Target, a nucleotidyltransferase domain-containing protein from Neptuniibacter: MTNQQLAKQLGINTATLLDLQQILSTHLSSKNIVNAFGSRSRGNAKKFSDLDLCITGDSLSYTQLAKIKEELSESDIPIFVEVTQETDLSDSFKQAIKEDFINIPF

Starting antibody Fv: VH: QVQLKESGPGLVAPSQSLSITCTVSGFSLTSYPVNWIRQPPGKGLEWLGMILRRNLTIYNSALKSRLSITKDNSKSQVFLKMNSLQTDDTARYYCARENELIDFITFLDYWGQGTLVTVSA VL: DIQMTQTTSSLSASLGDRVTISCRASHDIDNFLNWYQQKPDGTLKLLIYYASNLHSGVPSRFSGSGSGTDYSLTISNLEQEDVATYFCQQSYDYRLTFGGGTKLEIK

Predicted starting complex, target first:
């Protein structure tokens, strides 16, 4: 999937997607996978709906996760990006959102 | 029922700061973004910026360094601050509610009456 | 940023006329185009959203059309209360922009 196709599917512009990918690449390793879920992955989002992200793979410390959230909030990204990691989620919630996963490469 | 009303200083000196309050009623600031727009005398509308439901802000790129938009959800108030005023900042300043529909459709469905701000020595 | 152009800054028409106001975007805005009416006292209200959808309470003599970069507002059967300035506005981008406005007067 191209970045143009992914941005369209998530309902964000390409510049926003590139900014997101740059932040993720700065803080995450090749052993992490990031997936979008929620309304933007299901196709019923509004212009300013949150972008919900789930990080899987190598576990992040509280401090590492806080730095990602801080950089997202200080960026020019004009939507709220809610970041969770898989290890912080209940088994039932993880199972519920897996059907929605859209991979965000970085 | 849905109402927005701007309250500002009227006259401000150059190089000073502008502060305008938008007081809203009939809706919650936790549910709708609010936008700021200005209109210099005899000219068109210029969008200044918006504050989203989650306090995120988006600004006109040319004015971003001088603008700050904040809000107090419990008081139903949105605040516009603009620094380093010049005479060409003289305008009628409006706040407007943004409605959002599915498929990214948005529009400014309710506007305040506007408040005139004159920047003069 | 996306520039919005209304090349006609003012126009004059007679009661009962059909008038069309044009708006052009610098980029394809995929029908994310709204129309607003500003009365002479400065009050603004929404007329049309998403290129062609009539906002609640707006008379049916107002209609919107267009696609891509080219959009129009049509007022059929012009009435005295339609004396106003009309602005197009794109909502395709996160940062909004308005056309320069078209002032409508009755002869």
């Amino acid at each position: 999937m191209t970045n143009q196709q992914l941005a369209k599917q998530l309902g964000i512009n390409t510049a926003t997607l590139l900014d997101l990918q740059q932040i993720l690449s700065t803080h995450l390793s090749s052993k992490n996978i990031v997936n979008a879920f929620g309304s933007r992955s299901r196709g019923n989002a509004k212009k300013f709906s949150d972008l919900d992200l789930c990080i899987t793979g190598d576990s992040l410390s509280y401090t590492q996760l806080a730095k990602i959230k801080e950089e997202l909030s200080e960026s020019d990204i004009p939507i709220f990006v809610e970041v969770t990691q898989e290890t912080d989620l209940s088994d039932s919630f993880k199972q519920a959102i897996k059907e929605d996963f859209i991979n965000i490469p970085f | 029922q849905v109402q927005l009303k701007e309250s500002g200083p009227g006259l401000v000196a150059p190089s000073q700061s502008l502060s305008i309050t938008c007081t809203v009623s009939g809706f919650s600031l936790t549910s709708y973004p609010v936008n700021w727009i200005r209109q210099p005398p005899g000219k068109g509308l210029e969008w200044l910026g918006m504050i989203l439901r989650r306090n995120l802000t988006i600004y006109n790129s040319a004015l971003k360094s001088r603008l700050s938009i904040t809000k107090d959800n419990s008081k139903s108030q949105v605040f516009l601050k603009m620094n380093s005023l010049q005479t060409d900042d003289t305008a009628r300043y409006y706040c407007a509610r943004e409605n959002e529909l599915i498929d990214f459709i948005t529009f400014l469905d309710y506007w305040g009456q506007g408040t005139l701000v004159t920047v003069s020595a | 940023d996306i520039q919005m152009t209304q090349t006609t800054s003012s126009l004059s028409a007679s009661l009962g006329d059909r008038v069309t106001i044009s708006c052009r975007a610098s980029h394809d805005i995929d029908n994310f185009l709204n129309w607003y009416q500003q009365k002479p006292d400065g009050t603004l209200k929404l007329l049309i959203y998403y290129a062609s959808n009539l906002h609640s309470g707006v008379p049916s003599r107002f209609s919107g059309s267009g696609s891509g970069t080219d959009y129009s507002l049509t007022i059929s059967n012009l009435e005295q209360e339609d004396v106003a300035t009309y602005f197009c506005q794109q909502s395709y981008d996160y940062r909004l922009t308005f056309g320069g406005g078209t002032k409508l007067e009755i002869k």

The site consists mostly of target loops. One carries A45, K46, K47, F48 and D50, another runs from S75 to F80, and G11 and N13 lie at the edge. In the starting design, heavy-chain (HC) CDR-H2 meets target F48 and P78 to F80, CDR-H3 follows A45 to F48, and light-chain (LC) CDR-L3 reaches N13, K47, F48 and P78. HC R54 and the framework residue HC K64 form salt bridges with target D50 and D76, respectively.

Antibody residues are marked HC or LC and numbered sequentially along each chain; unmarked residues belong to the target. All structures and binding effects here, however plausible, are predictions rather than measurements.

## Variant 1: HC P33L/L56K

Predicted affinity increases over the starting design with HC P33L/L56K. In CDR-H1, HC P33 has no lasting contact, whereas leucine reaches the ring of target F48. In CDR-H2, HC L56 lies against I79 and F80, while lysine hydrogen-bonds to the backbone of L72, S73, S75 and I77. The target passes from helix into loop here, and exposed carbonyls at such a turn are natural partners for an ammonium group.

HC R54 also gains a salt bridge to E82, HC L52 reaches I79, and HC E100 bonds to the K47 backbone, although the HC D103 backbone bond to A45 is lost. Either swap may supply the gain, and both enter the current lead.

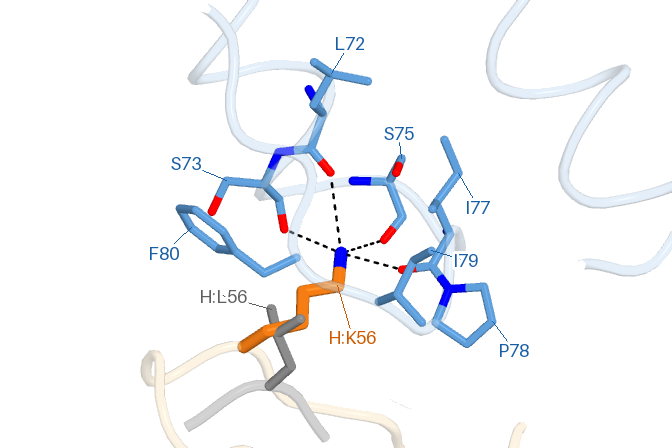
HC L56K beside target L72, S73, S75 and I77 to F80, with the old side chain gray, the new one orange and target residues blue. The close-ups each come from a single predicted structure, whose polar contacts are dashed; the discussion ignores those that don't recur across predictions.

## Variant 2: HC L33F/R54I/I58M and LC R95A

The calculation disfavors HC L33F/R54I/I58M with LC R95A. HC F33 still meets F48, HC M58 touches F48 as well as P78, and LC A95 gives up only a marginal contact with D76. The conspicuous loss is at HC 54, where isoleucine retains neither the salt bridges to D50 and E82 nor the contact with F80. HC K56 also loses its bond to L72. Removing the charge pairing is the likeliest cost, though it is not isolated.

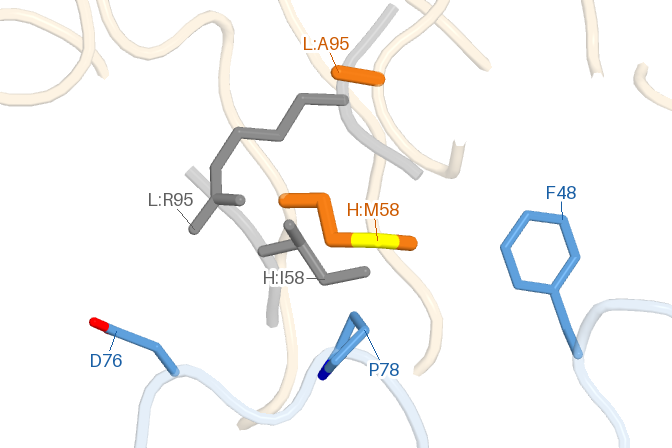
HC I58M and LC R95A with target F48, D76 and P78.

## Variant 3: HC L52R/R54M

With HC L52R/R54M, predicted affinity decreases sharply. The complex cannot be placed reliably, so only the old contacts offer clues. HC L52 rests against F48 and I79, a nonpolar setting that probably suits arginine poorly, and methionine at HC 54 cannot pair with D50 and E82. Either mismatch could be responsible.

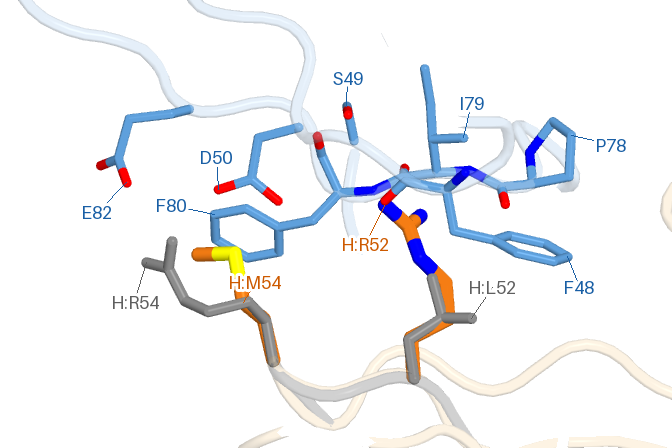
HC L52R/R54M laid onto the earlier design's pose, near target F48 to D50, P78 to F80 and E82.

## Variant 4: HC T106Y

HC T106Y is strongly disfavored by the calculation. The CDR-H3 threonine lies against target K47, and with tyrosine no dependable binding geometry emerges. The much larger side chain may not fit among its present neighbors, but there are no new contacts to confirm that.

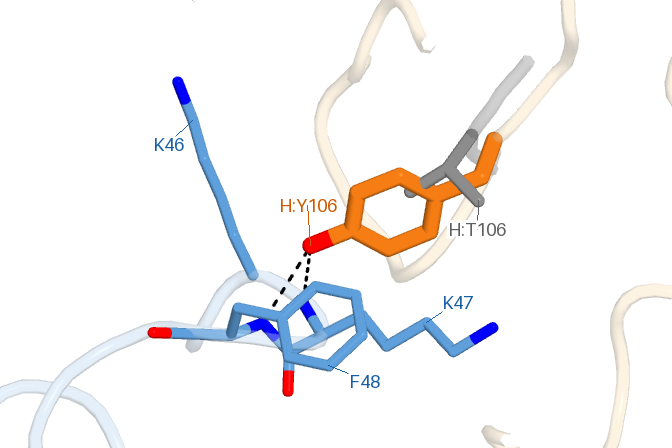
HC T106Y near target K46, K47 and F48.

## Variant 5: HC L52V

Predicted affinity is essentially unchanged by HC L52V. The shorter valine keeps the contact with F48 but no longer reaches I79, which HC K56 now touches. This position appears to tolerate a smaller hydrophobic residue. The current lead keeps leucine.

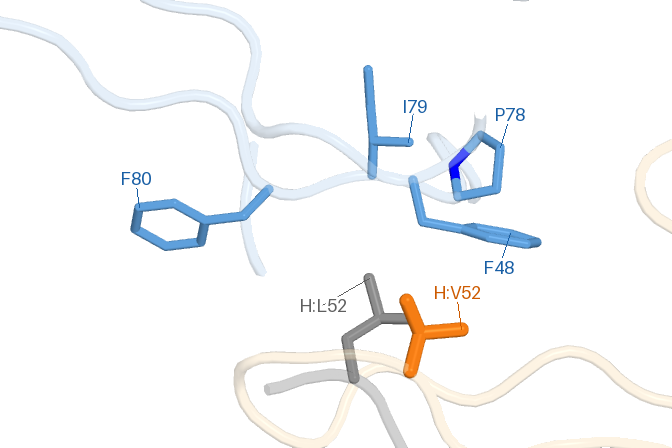
HC L52V with target F48, P78, I79 and F80.

## Variant 6: HC I102E

The calculation favors HC I102E. This CDR-H3 isoleucine has no consistent target contact, and glutamate only grazes N44 and K46. Elsewhere, HC T106 gains contact with F48. A negative charge near the target's lysine-rich loop may help, as may removing an unused hydrophobic side chain, but no salt bridge appears and the contacts explain little. The swap joins the current lead.

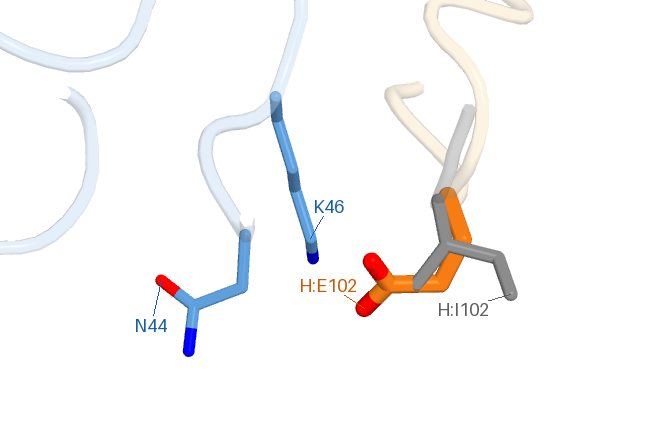
HC I102E beside target N44 and K46.

## Variant 7: HC T106Y and LC N53S

Combining HC T106Y with LC N53S brings a large decrease in predicted affinity. HC T106 touches K47 and F48 in the current lead, while LC N53 in CDR-L2 sits outside the interface. The variant's placement on the target is uncertain. Since HC T106Y alone behaved the same way, it is the likelier cause.

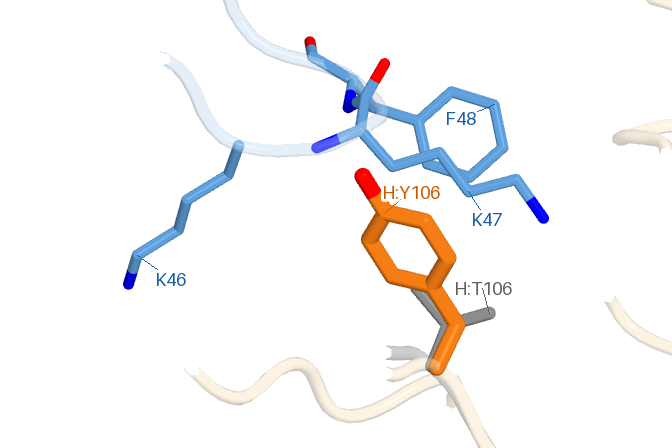
HC T106Y laid onto the earlier design's pose, near target K46, K47 and F48.

## Variant 8: HC E98L/L101G/T106Y and LC F32Y

For HC E98L/L101G/T106Y with LC F32Y, predicted affinity increases. HC E98 only brushes K47 and F48, whereas leucine settles against F48, a better chemical match for an aromatic ring than a carboxylate. HC Y106 now lies against both K47 and F48. HC 101 remains marginal to K46, and LC 32 stays off the target. HC I58 also reaches F48, and the backbone hydrogen bonding to K47 shifts from LC S91 and D93 to LC Y92.

The tyrosine disfavored in variants 4 and 7 thus appears to depend on its surroundings. HC L98 may give it a more suitable neighbor, or HC G101 may let the loop adjust, but no single swap can be credited. All four are carried into the current lead.

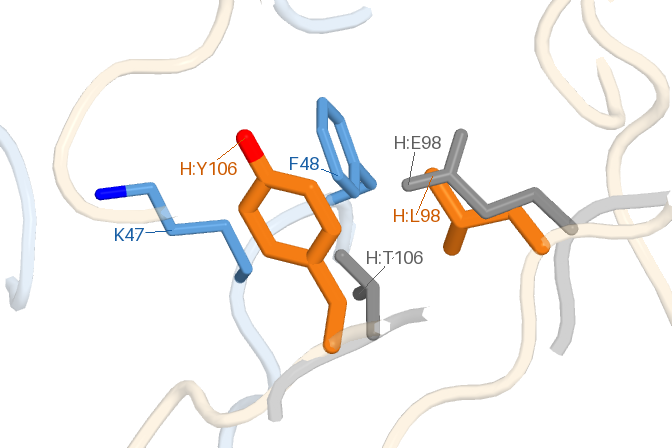
HC T106Y and HC E98L with target K47 and F48.

## Variant 9: HC N99Y/F104L

HC N99Y/F104L leaves predicted affinity about level. Neither residue at HC 99 engages the target. At HC 104, also in CDR-H3, leucine retains phenylalanine's contacts with G11, K46 and K47 but drops A45. LC D93 and Y94 gain hydrogen bonds to N13, while HC K56 loses F80 and HC E100 loses its bond to the K47 backbone. These changes may offset each other, and neither swap is kept.

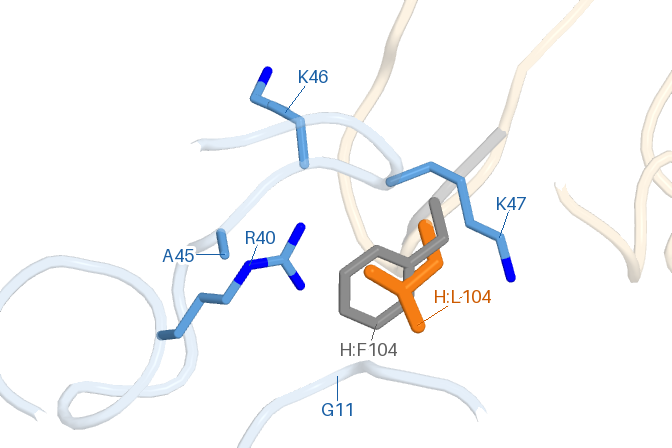
HC F104L among target G11, R40, A45, K46 and K47.

## Variant 10: HC F104L

Taken alone, HC F104L is neither favored nor disfavored by the calculation. Leucine again covers G11, K46 and K47 without reaching A45. Nonpolar bulk against the glycine and lysines seems sufficient, with no need for an aromatic ring. HC F104 stays.

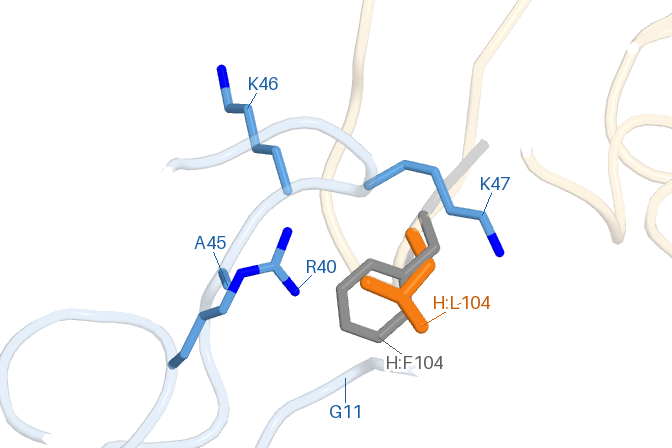
HC F104L with target G11, R40 and A45 to K47.

## Variant 11: LC N53S

Predicted affinity holds steady with LC N53S. Neither side chain engages the target, and the swap is not adopted. Its neutrality here supports attributing the decrease in variant 7 to HC T106Y.

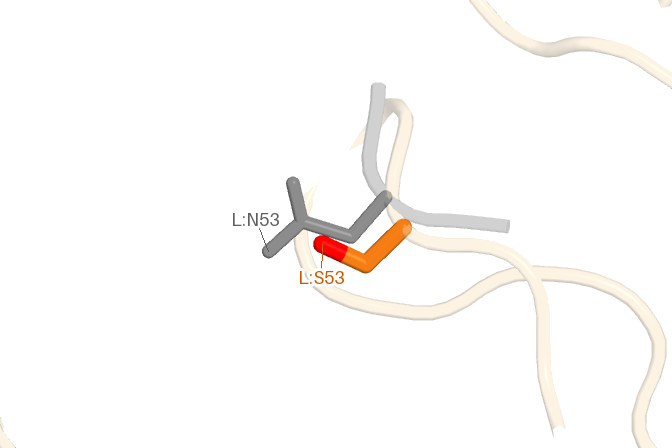
LC N53S, with no target residue close enough to be drawn.

## Variant 12: HC Y106W

HC Y106W decreases predicted affinity. Tryptophan touches K47 and F48 just as tyrosine does, so the contacts do not account for the difference. The bulkier indole may fit less comfortably, or the tyrosine hydroxyl may be missed.

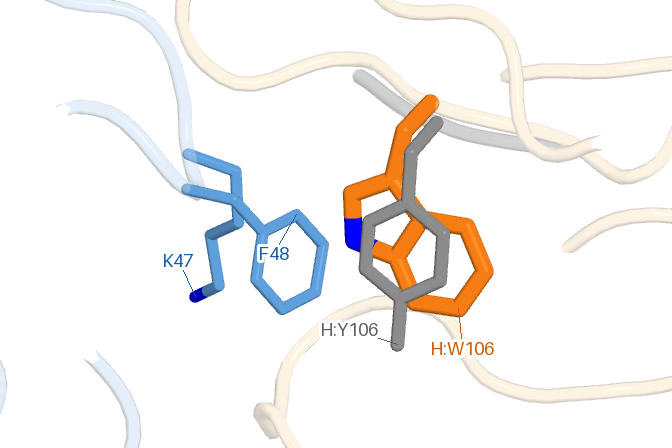
HC Y106W against target K47 and F48.

## Variant 13: HC N55G/F104L

The calculation registers little change for HC N55G/F104L. HC 55 in CDR-H2 has no regular target contact as either asparagine or glycine, and HC L104 once more loses only A45. As HC F104L is neutral alone, the glycine appears neutral too. The current lead stands.

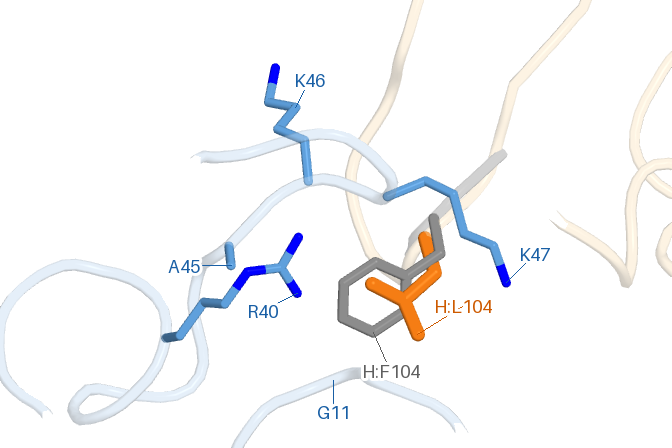
HC F104L near target G11, R40, A45, K46 and K47.

## Variant 14: HC F104W and LC Y94T

Predicted affinity decreases markedly for HC F104W with LC Y94T. Tryptophan keeps phenylalanine's contacts with G11 and A45 to K47. In CDR-L3, LC Y94 spans K47, F48, P78 and I79, and threonine keeps all but I79. That modest change hardly explains so large an effect. Threonine may cover the surface between the two target loops less fully, or tryptophan may crowd its site; the swaps are not separated.

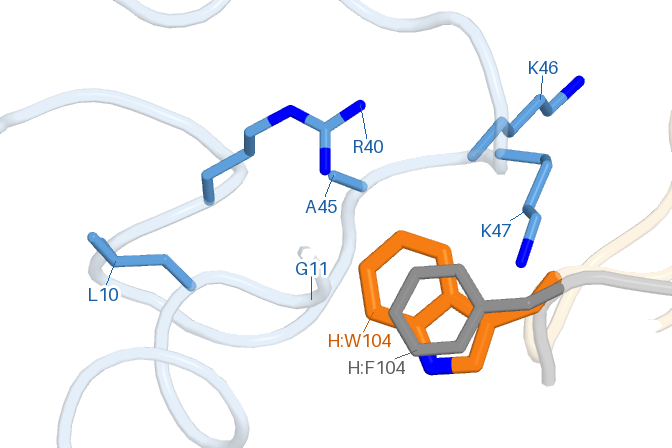
HC F104W with target L10, G11, R40, A45, K46 and K47.

## Variant 15: HC G101W/F104Y/Y106W and LC R95Y

The calculation heavily disfavors HC G101W/F104Y/Y106W with LC R95Y, and it yields no trustworthy complex. In the current lead, HC G101 skims K46, LC R95 skims D76 and P78, and HC F104 and Y106 lie along the K47 loop. Enlarging three CDR-H3 residues together plausibly overfills this region. HC Y106W is already disfavored alone, while the other swaps' shares are unknown.

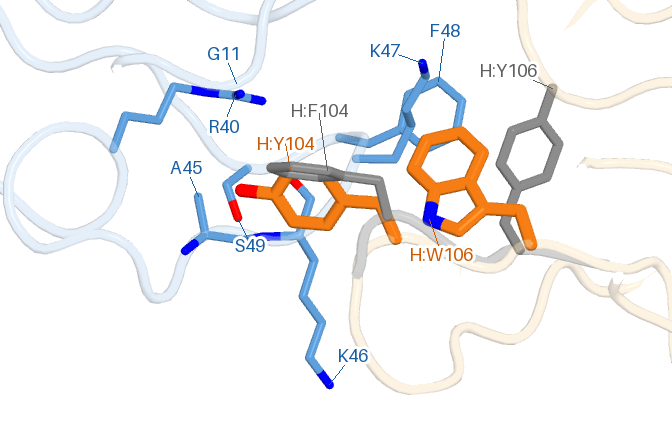
HC F104Y/Y106W laid onto the earlier design's pose, near target G11, R40 and A45 to S49.

## Variant 16: HC L33M/R54L/Y106F and LC Y94R

A steep decrease in predicted affinity follows HC L33M/R54L/Y106F with LC Y94R. No reliable arrangement of the complex is found. The swaps at HC 33 and 106 alter side chains that meet F48 but are fairly conservative. The others look riskier: HC L54 cannot form the salt bridges to D50 and E82, and LC R94 puts a positive charge where tyrosine touches K47 and a nonpolar patch. None is isolated, and none is kept.

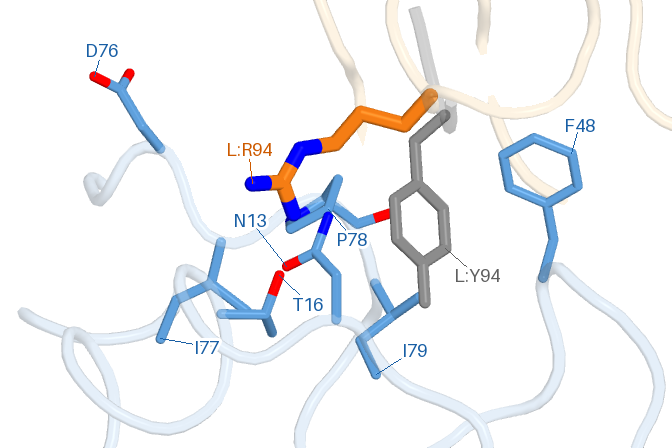
LC Y94R laid onto the earlier design's pose, near target N13, T16, F48 and D76 to I79.

## The resulting design

The best design overall is variant 8, which carries HC P33L/L56K/E98L/L101G/I102E/T106Y and LC F32Y. Its predicted affinity is far higher than that of the start, and its interface is modelled with confidence.

Final sequence: VH: QVQLKESGPGLVAPSQSLSITCTVSGFSLTSYLVNWIRQPPGKGLEWLGMILRRNKTIYNSALKSRLSITKDNSKSQVFLKMNSLQTDDTARYYCARLNEGEDFIYFLDYWGQGTLVTVSA VL: DIQMTQTTSSLSASLGDRVTISCRASHDIDNYLNWYQQKPDGTLKLLIYYASNLHSGVPSRFSGSGSGTDYSLTISNLEQEDVATYFCQQSYDYRLTFGGGTKLEIK

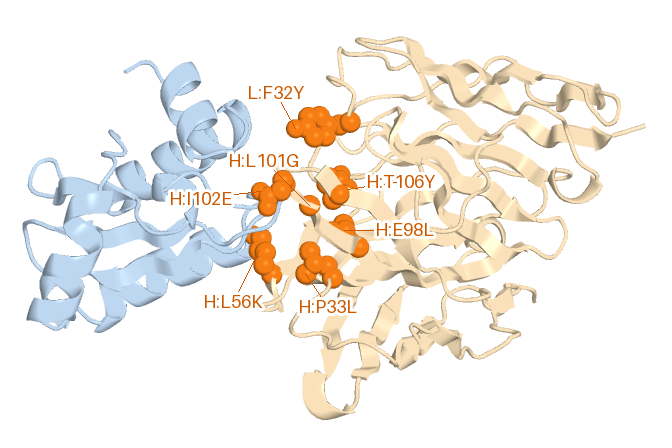
The whole final complex, with the target pale blue, the antibody pale orange and side chains that differ from the start as orange spheres.

## What the target wants

The predictions favor enclosing target F48 with hydrophobic and aromatic side chains: HC L33, M50, L52, I58, L98 and Y106, plus LC Y94, which also covers P78 and I79. HC 52 accepts valine, and HC 104 accepts phenylalanine or leucine against G11, K46 and K47. Tyrosine at HC 106 is favored only in the company of HC L98, HC G101 and LC Y32.

Around this core, the predictions favor complementary polar groups. HC R54 pairs with D50 and E82, HC K56 meets the backbone from L72 to I77, and HC K64 pairs with D76. HC E100 bonds to the K47 and F48 backbone, the LC Y92 backbone bonds to K47, and glutamate is preferred to isoleucine at HC 102 near K46.

Avoid tryptophan at HC 106, and be wary of extra bulk elsewhere in the contacting part of CDR-H3. Every variant that replaces HC R54 or LC Y94, or puts arginine at HC 52, is disfavored by the calculation, though always alongside other swaps. The swaps tried at HC 55, HC 99 and LC 53, which make no target contact, bring no predicted gain.